The binder, a nanobody, covers the N-terminal helix of a BolA family transcriptional regulator from Pseudomonadota, along with the loop and strand that follow it. All structures and outcomes here come from computation, and no binding has been measured.

Target: MSARSDEIHHLLMQAFNPSALQVEDESWKHAGHTGAKESGGGHFVVHITAAKFSGKSRIACHRMVNQTLKDKFGPMIHALSIHTKAL

Starting nanobody: EVQLVESGGGVVQPGGSLRLSCVASRILSEKTYIAWYRQTPGNQRDWLATITRSGRPFYADSVKGRFTVSRDNAKNTVYLQMNSLRPEDTALYYCRDTSSAYWGQGTLVTVSS

This is the structural model for those sequences.
């Protein structure tokens, strides 16, 4: 579980050069829930602040984060909560 | 908020090596990622490397193979070993907790013949 958080953190650092990044693995809150058991992937919360979000809508910023992590959905990520800030 | 103090910067010849230190004001949590950045005048701070509390490292492509990040939990210290230094590595180097808005004063590295 922490190894998955580390990989997400790395991908986002590389893609966004963020001034702040927090990745929380919340899979423990969802242990025993049907979605978590069935998917095998985890539940993550991302707080990210980056210059690349300046001038973009919240939906556009979330799409940028999802696109960076797209190949991790399913095997690593079941659910992702995204919180973006511009500089 | 954890304060981190950078040290170990100096003047070095191209091809040389330097080890930077990052000392934390208190013991860091398991969820804390410590990262190194550098900044040249007129540019944003660029991410270089990240290390987890357990010691797992991650690198930006620009420094992979030349820089090594490590930690000594007993000393509450993170290190950046920089090898094969080039003039373009000249910068002010920072370490920080990636979840924090805090930036230290940095430590200056000059690579010059």
């Amino acid at each position: 579980m922490s190894a998955r958080s580390d990989e997400i953190h790395h991908l986002l650092m590389q893609a966004f050069n963020p001034s702040a990044l927090q990745v929380e693995d919340e899979s423990w809150k969802h242990a025993g829930h049907t979605g978590a058991k069935e998917s095998g992937g985890g539940h993550f919360v991302v707080h990210i602040t980056a210059a690349k979000f300046s001038g973009k809508s919240r939906i556009a910023c979330h799409r940028m984060v999802n696109q960076t992590l797209k190949d991790k959905f399913g095997p690593m990520i079941h659910a992702l909560s995204i919180h973006t800030k511009a500089l | 908020e954890v304060q981190l103090v950078e040290s170990g910067g100096g003047v070095v010849q191209p091809g040389g090596s330097l080890r930077l230190s990052c000392v934390a004001s208190r013991i860091l949590s398991e969820k804390t990622y410590i990262a190194w950045y550098r900044q040249t005048p007129g540019n944003q701070r660029d991410w270089l490397a990240t290390i987890t509390r357990s010691g797992r490292p991650f690198y930006a492509d620009s420094v992979k193979g030349r820089f090594t990040v490590s930690r000594d939990n007993a000393k509450n210290t993170v290190y950046l070993q920089m090898n094969s230094l080039r003039p373009e590595d000249t910068a002010l180097y920072y370490c920080r907790d990636t979840s924090s808005a805090y930036w230290g004063q940095g430590t200056l590295v000059t690579v010059s013949s």

On the target, the helix presents D6, H9, H10, M13 and Q14, the loop N17 and P18, and the strand S19 to V23. The nanobody's CDR1 and CDR2 gather around D6, its framework meets M13 and N17, and CDR3 lies along the strand. Nanobody numbering is sequential, and all mutations are in the nanobody. Each mutant is built on and compared with the incumbent, the best design so far.

## Mutant 1

Y33->S/F58->E replaces two aromatics: Y33 in CDR1 hydrogen-bonds to target D6 and packs against D6 and H9, while F58 in CDR2 rests on D6 and H10. The predicted effect is strongly negative. No reliable binding pose emerges. Removing both rings while adding an acid near D6 is a plausible cause.

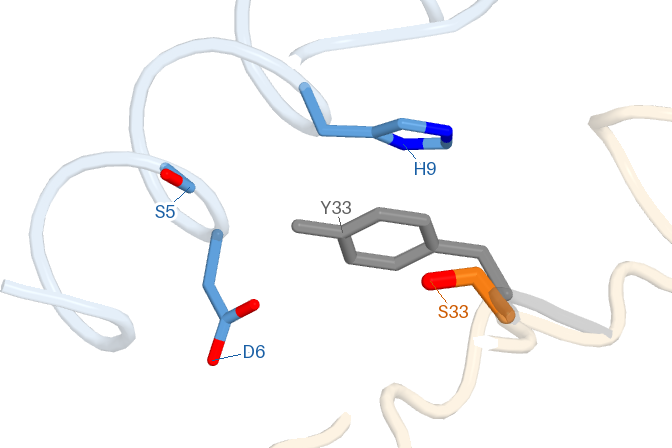
Y33->S laid onto the earlier pose near target S5, D6 and H9, with the old side chain gray, the new one orange and target residues blue. In every panel, a dashed line is a polar contact in that particular model; the text counts only contacts that most of the models share.

## Mutant 2

Y33->I/S99->P changes the same tyrosine and a CDR3 serine that touches target Q22. The pair has a large negative predicted effect, and the nanobody cannot be placed with confidence. Isoleucine cannot hydrogen-bond to D6, and proline may distort the backbone where neighboring T98 pairs with target L21.

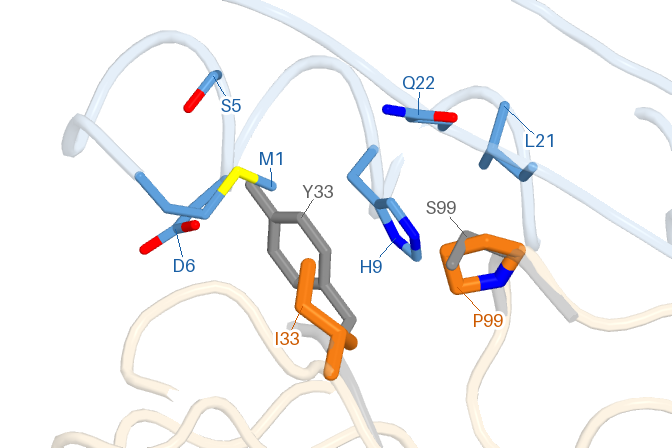
Y33->I/S99->P with target D6, H9, L21 and Q22.

## Mutant 3

F58->L/S100->D alters the ring over target D6 and H10 and a CDR3 serine that grazes S19. Here the predicted effect is sharply negative. L58 keeps only H10, and D100 stays peripheral. Framework Y37 gains a bond to the target's P18 backbone, but framework W47 loses H10. Leucine may cover the helix less well than a flat ring.

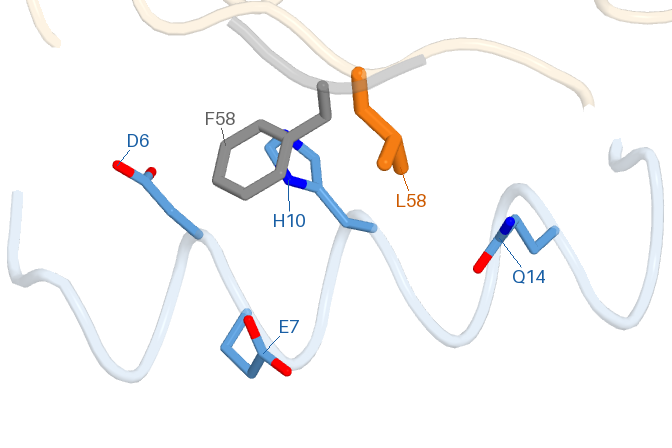
F58->L with target D6, E7 and H10.

## Mutant 4

Y33->L/F58->Y again changes the two rings flanking target D6. The predicted effect is negative. Y58 preserves the phenylalanine's contacts, whereas L33 touches only H9, and nanobody T98 slips off target M13. The lost bond to D6 is the likelier culprit.

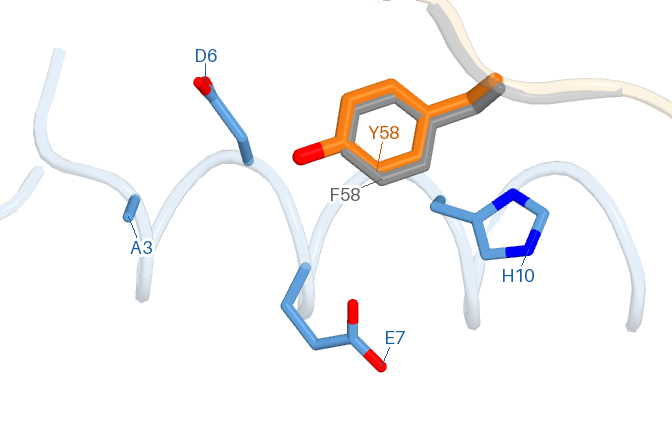
F58->Y with target D6, E7 and H10.

## Mutant 5

T52->I/R56->T acts on CDR2, where T52 packs against target D6 and R56 forms a salt bridge with it. Together they give a negative predicted effect. I52 still touches D6, but T56 makes no lasting contact and nanobody W47 loses H10. Trading a positive partner for a hydrocarbon neighbor probably suits the carboxylate poorly.

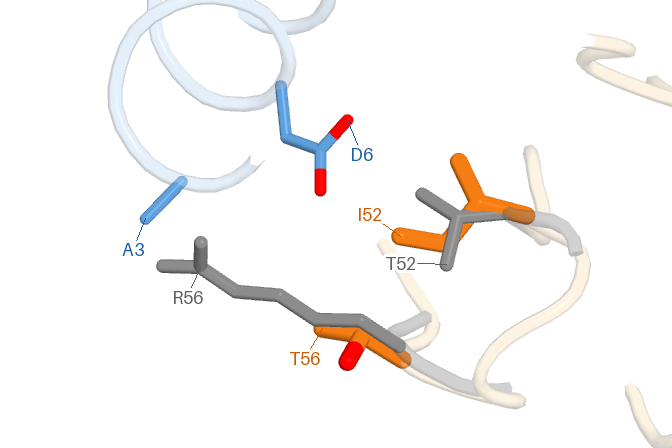
T52->I/R56->T with target A3 and D6.

## Mutant 6

Y33->F/F58->Y removes the hydroxyl that bonds to target D6 and adds one to the ring over D6 and H10. The predicted effect is again negative. Both rings keep their packing, and F33 also reaches M1, but the hydrogen bond is gone. Bulk alone seems insufficient at position 33, although Y58 could share the blame.

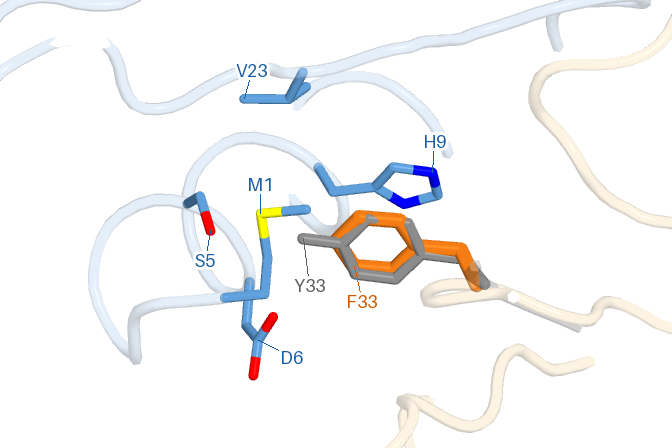
Y33->F with target M1, D6 and H9.

## Mutant 7

T50->V/F58->R changes a CDR2 threonine at the fringe of target H9 and M13, plus the ring on D6 and H10. For this pair the predicted effect is negative. R58 forms a salt bridge with E7 and keeps H10, V50 just brushes H9, and nanobody Y33 gains a bond to the D6 backbone. However, positions 52 and 58 stop packing on D6, and Y37 leaves M13. The new bonds apparently do not repay that loss.

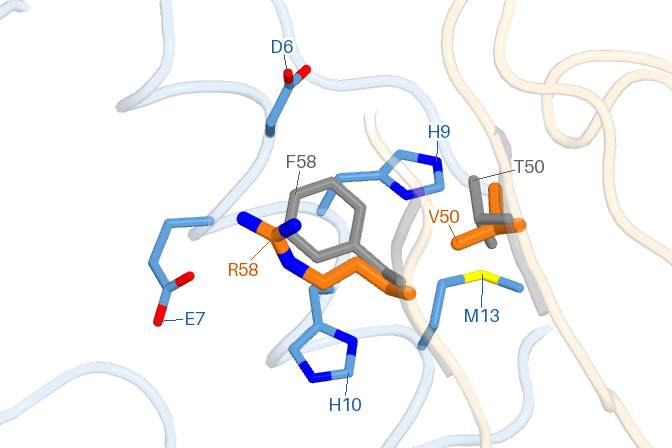
T50->V/F58->R with target D6, E7, H9, H10 and M13.

## Mutant 8

T52->S/S100->R trims the threonine resting on target D6 and enlarges the serine at the edge of S19. The predicted effect is positive, and this mutant becomes the incumbent. S52 hydrogen-bonds to D6, while R100 remains marginal. Losing a methyl may let the hydroxyl turn toward the carboxylate, though neither mutation is tested alone.

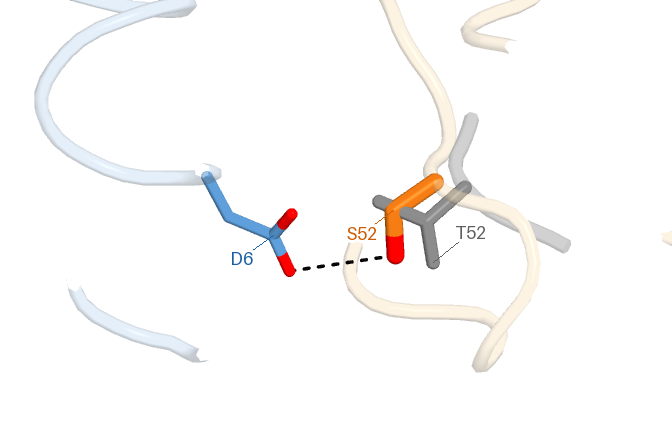
T52->S with target D6.

## Mutant 9

Y33->H/T98->H introduces two histidines. In the incumbent, Y33 packs on target M1, D6 and H9 and bonds to both the side chain and backbone of D6. T98 in CDR3 bonds to H9, packs on H9 and M13, and pairs backbone to backbone with L21. A strongly negative predicted effect follows. H98 keeps those contacts and nanobody Y37 gains the P18 backbone, but H33 loses D6 entirely. That loss may contribute, yet the contacts hardly explain so large a drop.

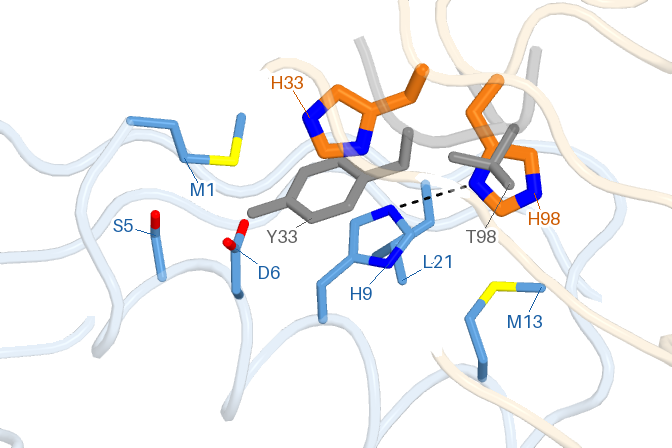
Y33->H/T98->H with target D6, H9, M13 and L21.

## Mutant 10

Y33->T/Y59->H replaces the tyrosine on target M1, D6 and H9 and a CDR2 tyrosine that skims H10 and Q14. The predicted effect comes out negative. T33 scarcely reaches H9, H59 stays marginal, and nanobody T98 loses M13. New contacts from nanobody S52 and S54 to D6, and from D61 to Q14, evidently fail to make up for the missing ring.

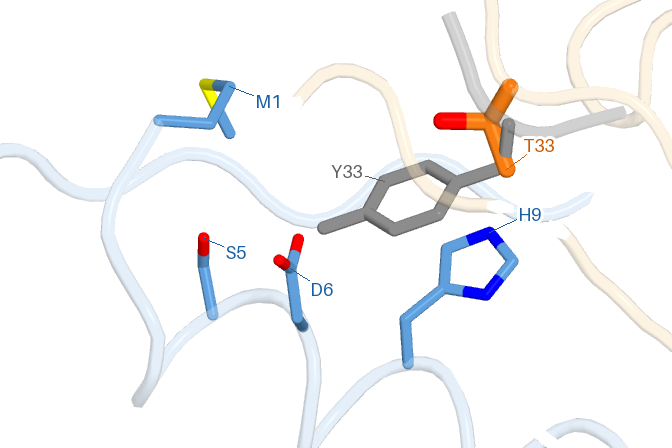
Y33->T with target M1, D6 and H9.

## Mutant 11

S54->I/T98->R changes a CDR2 serine at the margin of target D6 and the threonine that meets H9, M13 and L21. The predicted effect is heavily negative, with no dependable pose. Arginine may be too long for the space between helix and strand, or isoleucine may crowd D6.

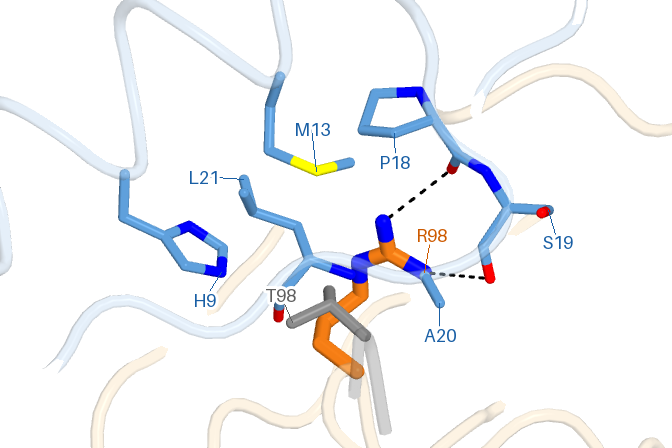
T98->R with target H9, M13 and L21.

## Mutant 12

Y33->R/T98->Q replaces the tyrosine bonded to target D6 and the threonine bonded to H9. The net predicted effect is negative. R33 forms a salt bridge with D6, bonds to S5 and packs on H9, while nanobody Y37 and D46 gain bonds to the target's loop. Q98 keeps its packing and backbone pairing but loses the H9 bond, and S52 loses its bond to D6. These losses may outweigh the gains.

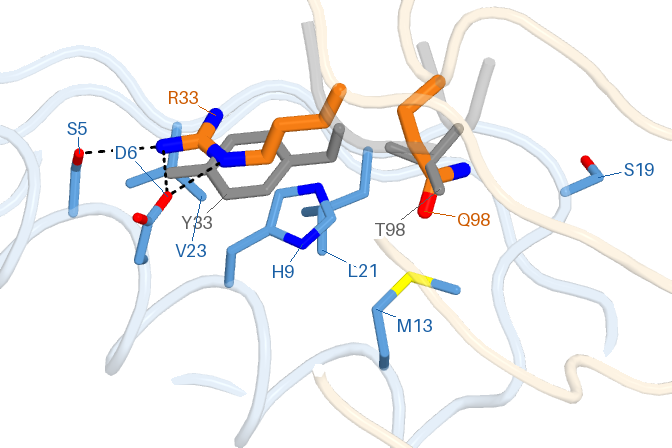
Y33->R/T98->Q with target S5, D6, H9, M13 and L21.

## Mutant 13

Y33->R/P57->S changes the tyrosine on target M1, D6 and H9 together with a CDR2 proline that has no persistent contact. This time the predicted effect is positive, giving a new incumbent. R33 packs on M1 and H9, forms a salt bridge with D6, and bonds to S5 and the V23 backbone, while S57 stays clear of the target. Arginine's reach and charge seem to suit a site spanning helix and strand. The contrast with mutant 12 points to Q98 as the liability there, although S57 could be helping indirectly here.

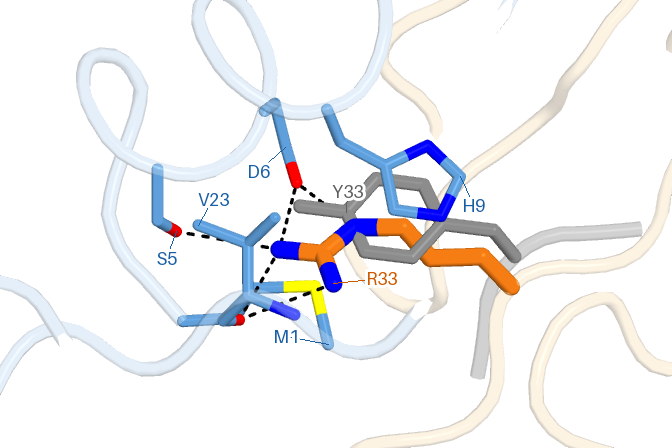
Y33->R with target M1, S5, D6, H9 and V23.

## Mutant 14

T50->D puts an acid in place of the threonine lightly touching target H9 and M13. Its predicted effect is large and negative. D50 makes the same faint contacts, but nanobody R33 loses its bonds to S5 and V23, and Y37 loses M13. A carboxylate may be costly to enclose beside methionine, and it could pull R33 out of position.

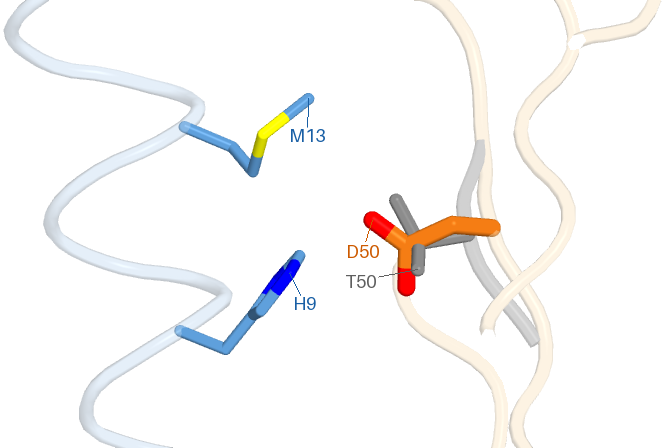
T50->D with target H9 and M13.

## Mutant 15

R96->K changes a CDR3 arginine that bonds to the target backbone at P18 and S19. The predicted effect is positive, and the mutant takes over as incumbent. K96 keeps only the S19 bond, but nanobody Y37 picks up the P18 backbone, D46 bonds to N17, and T98 adds a bond to the L21 backbone. The slimmer lysine may let its neighbors settle closer to the loop and strand.

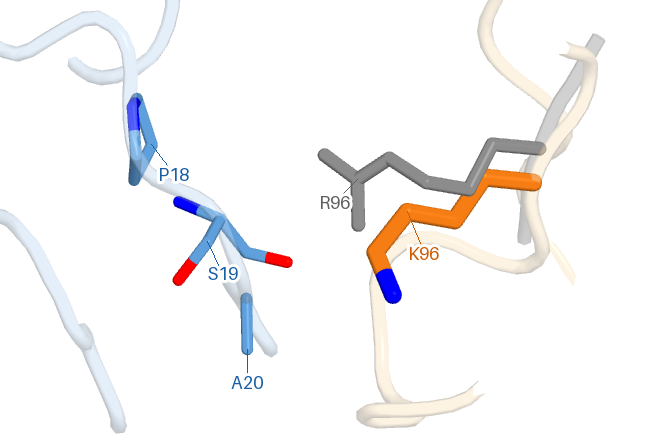
R96->K with target P18, S19 and A20.

## Mutant 16

R33->I replaces the arginine that engages target M1, S5, D6, H9 and V23. On its own, this has a negative predicted effect. I33 retains only H9, and nanobody S52 also loses its bond to D6. This supports a need for a long polar side chain here.

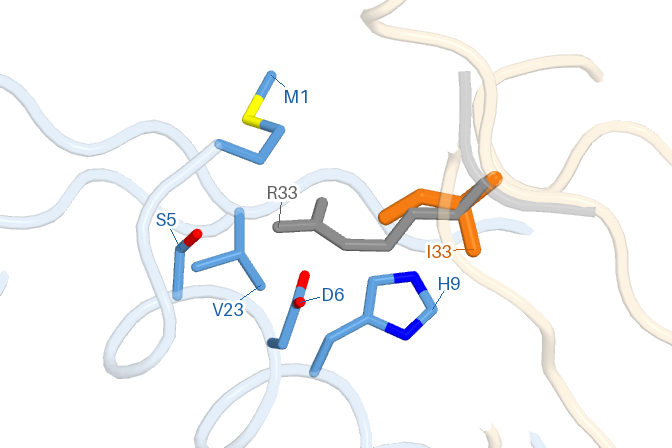
R33->I with target M1, S5, D6, H9 and V23.

## Final design and target preferences

Mutant 15 is the best design overall, carrying Y33->R/T52->S/P57->S/R96->K/S100->R. Relative to the start, the predicted effect is strongly positive, and the interface is modelled with confidence.

Final nanobody: EVQLVESGGGVVQPGGSLRLSCVASRILSEKTRIAWYRQTPGNQRDWLATISRSGRSFYADSVKGRFTVSRDNAKNTVYLQMNSLRPEDTALYYCKDTSRAYWGQGTLVTVSS

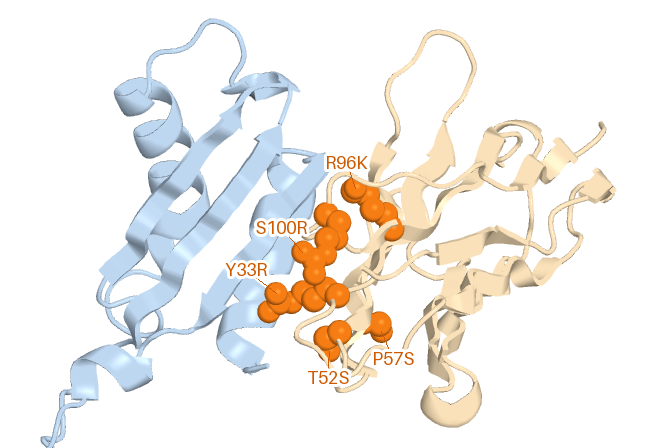
The final complex, with the target pale blue, the nanobody pale orange and side chains that differ from the start as orange spheres.

The predictions favor surrounding target D6 with positive charges and hydrogen-bond donors, supplied by nanobody R33, S52 and R56. Along the helix they favor aromatic cover, with F58 on D6 and H10, W47 on H10, M13 and Q14, and Y37 on M13. The target's loop and strand mainly offer hydrogen bonds: N17 to framework residues 45 to 47, and the backbone of P18, S19 and L21 to Y37, K96 and T98. Lysine is preferred to arginine at 96, and a compact threonine appears to suit 98.

The predictions disfavor an acid at nanobody position 50 and side chains at 33 that cannot bond to D6. Replacing F58, removing the charge at 56, enlarging T98 and placing proline at 99 also look unfavorable, although each is seen only alongside another mutation.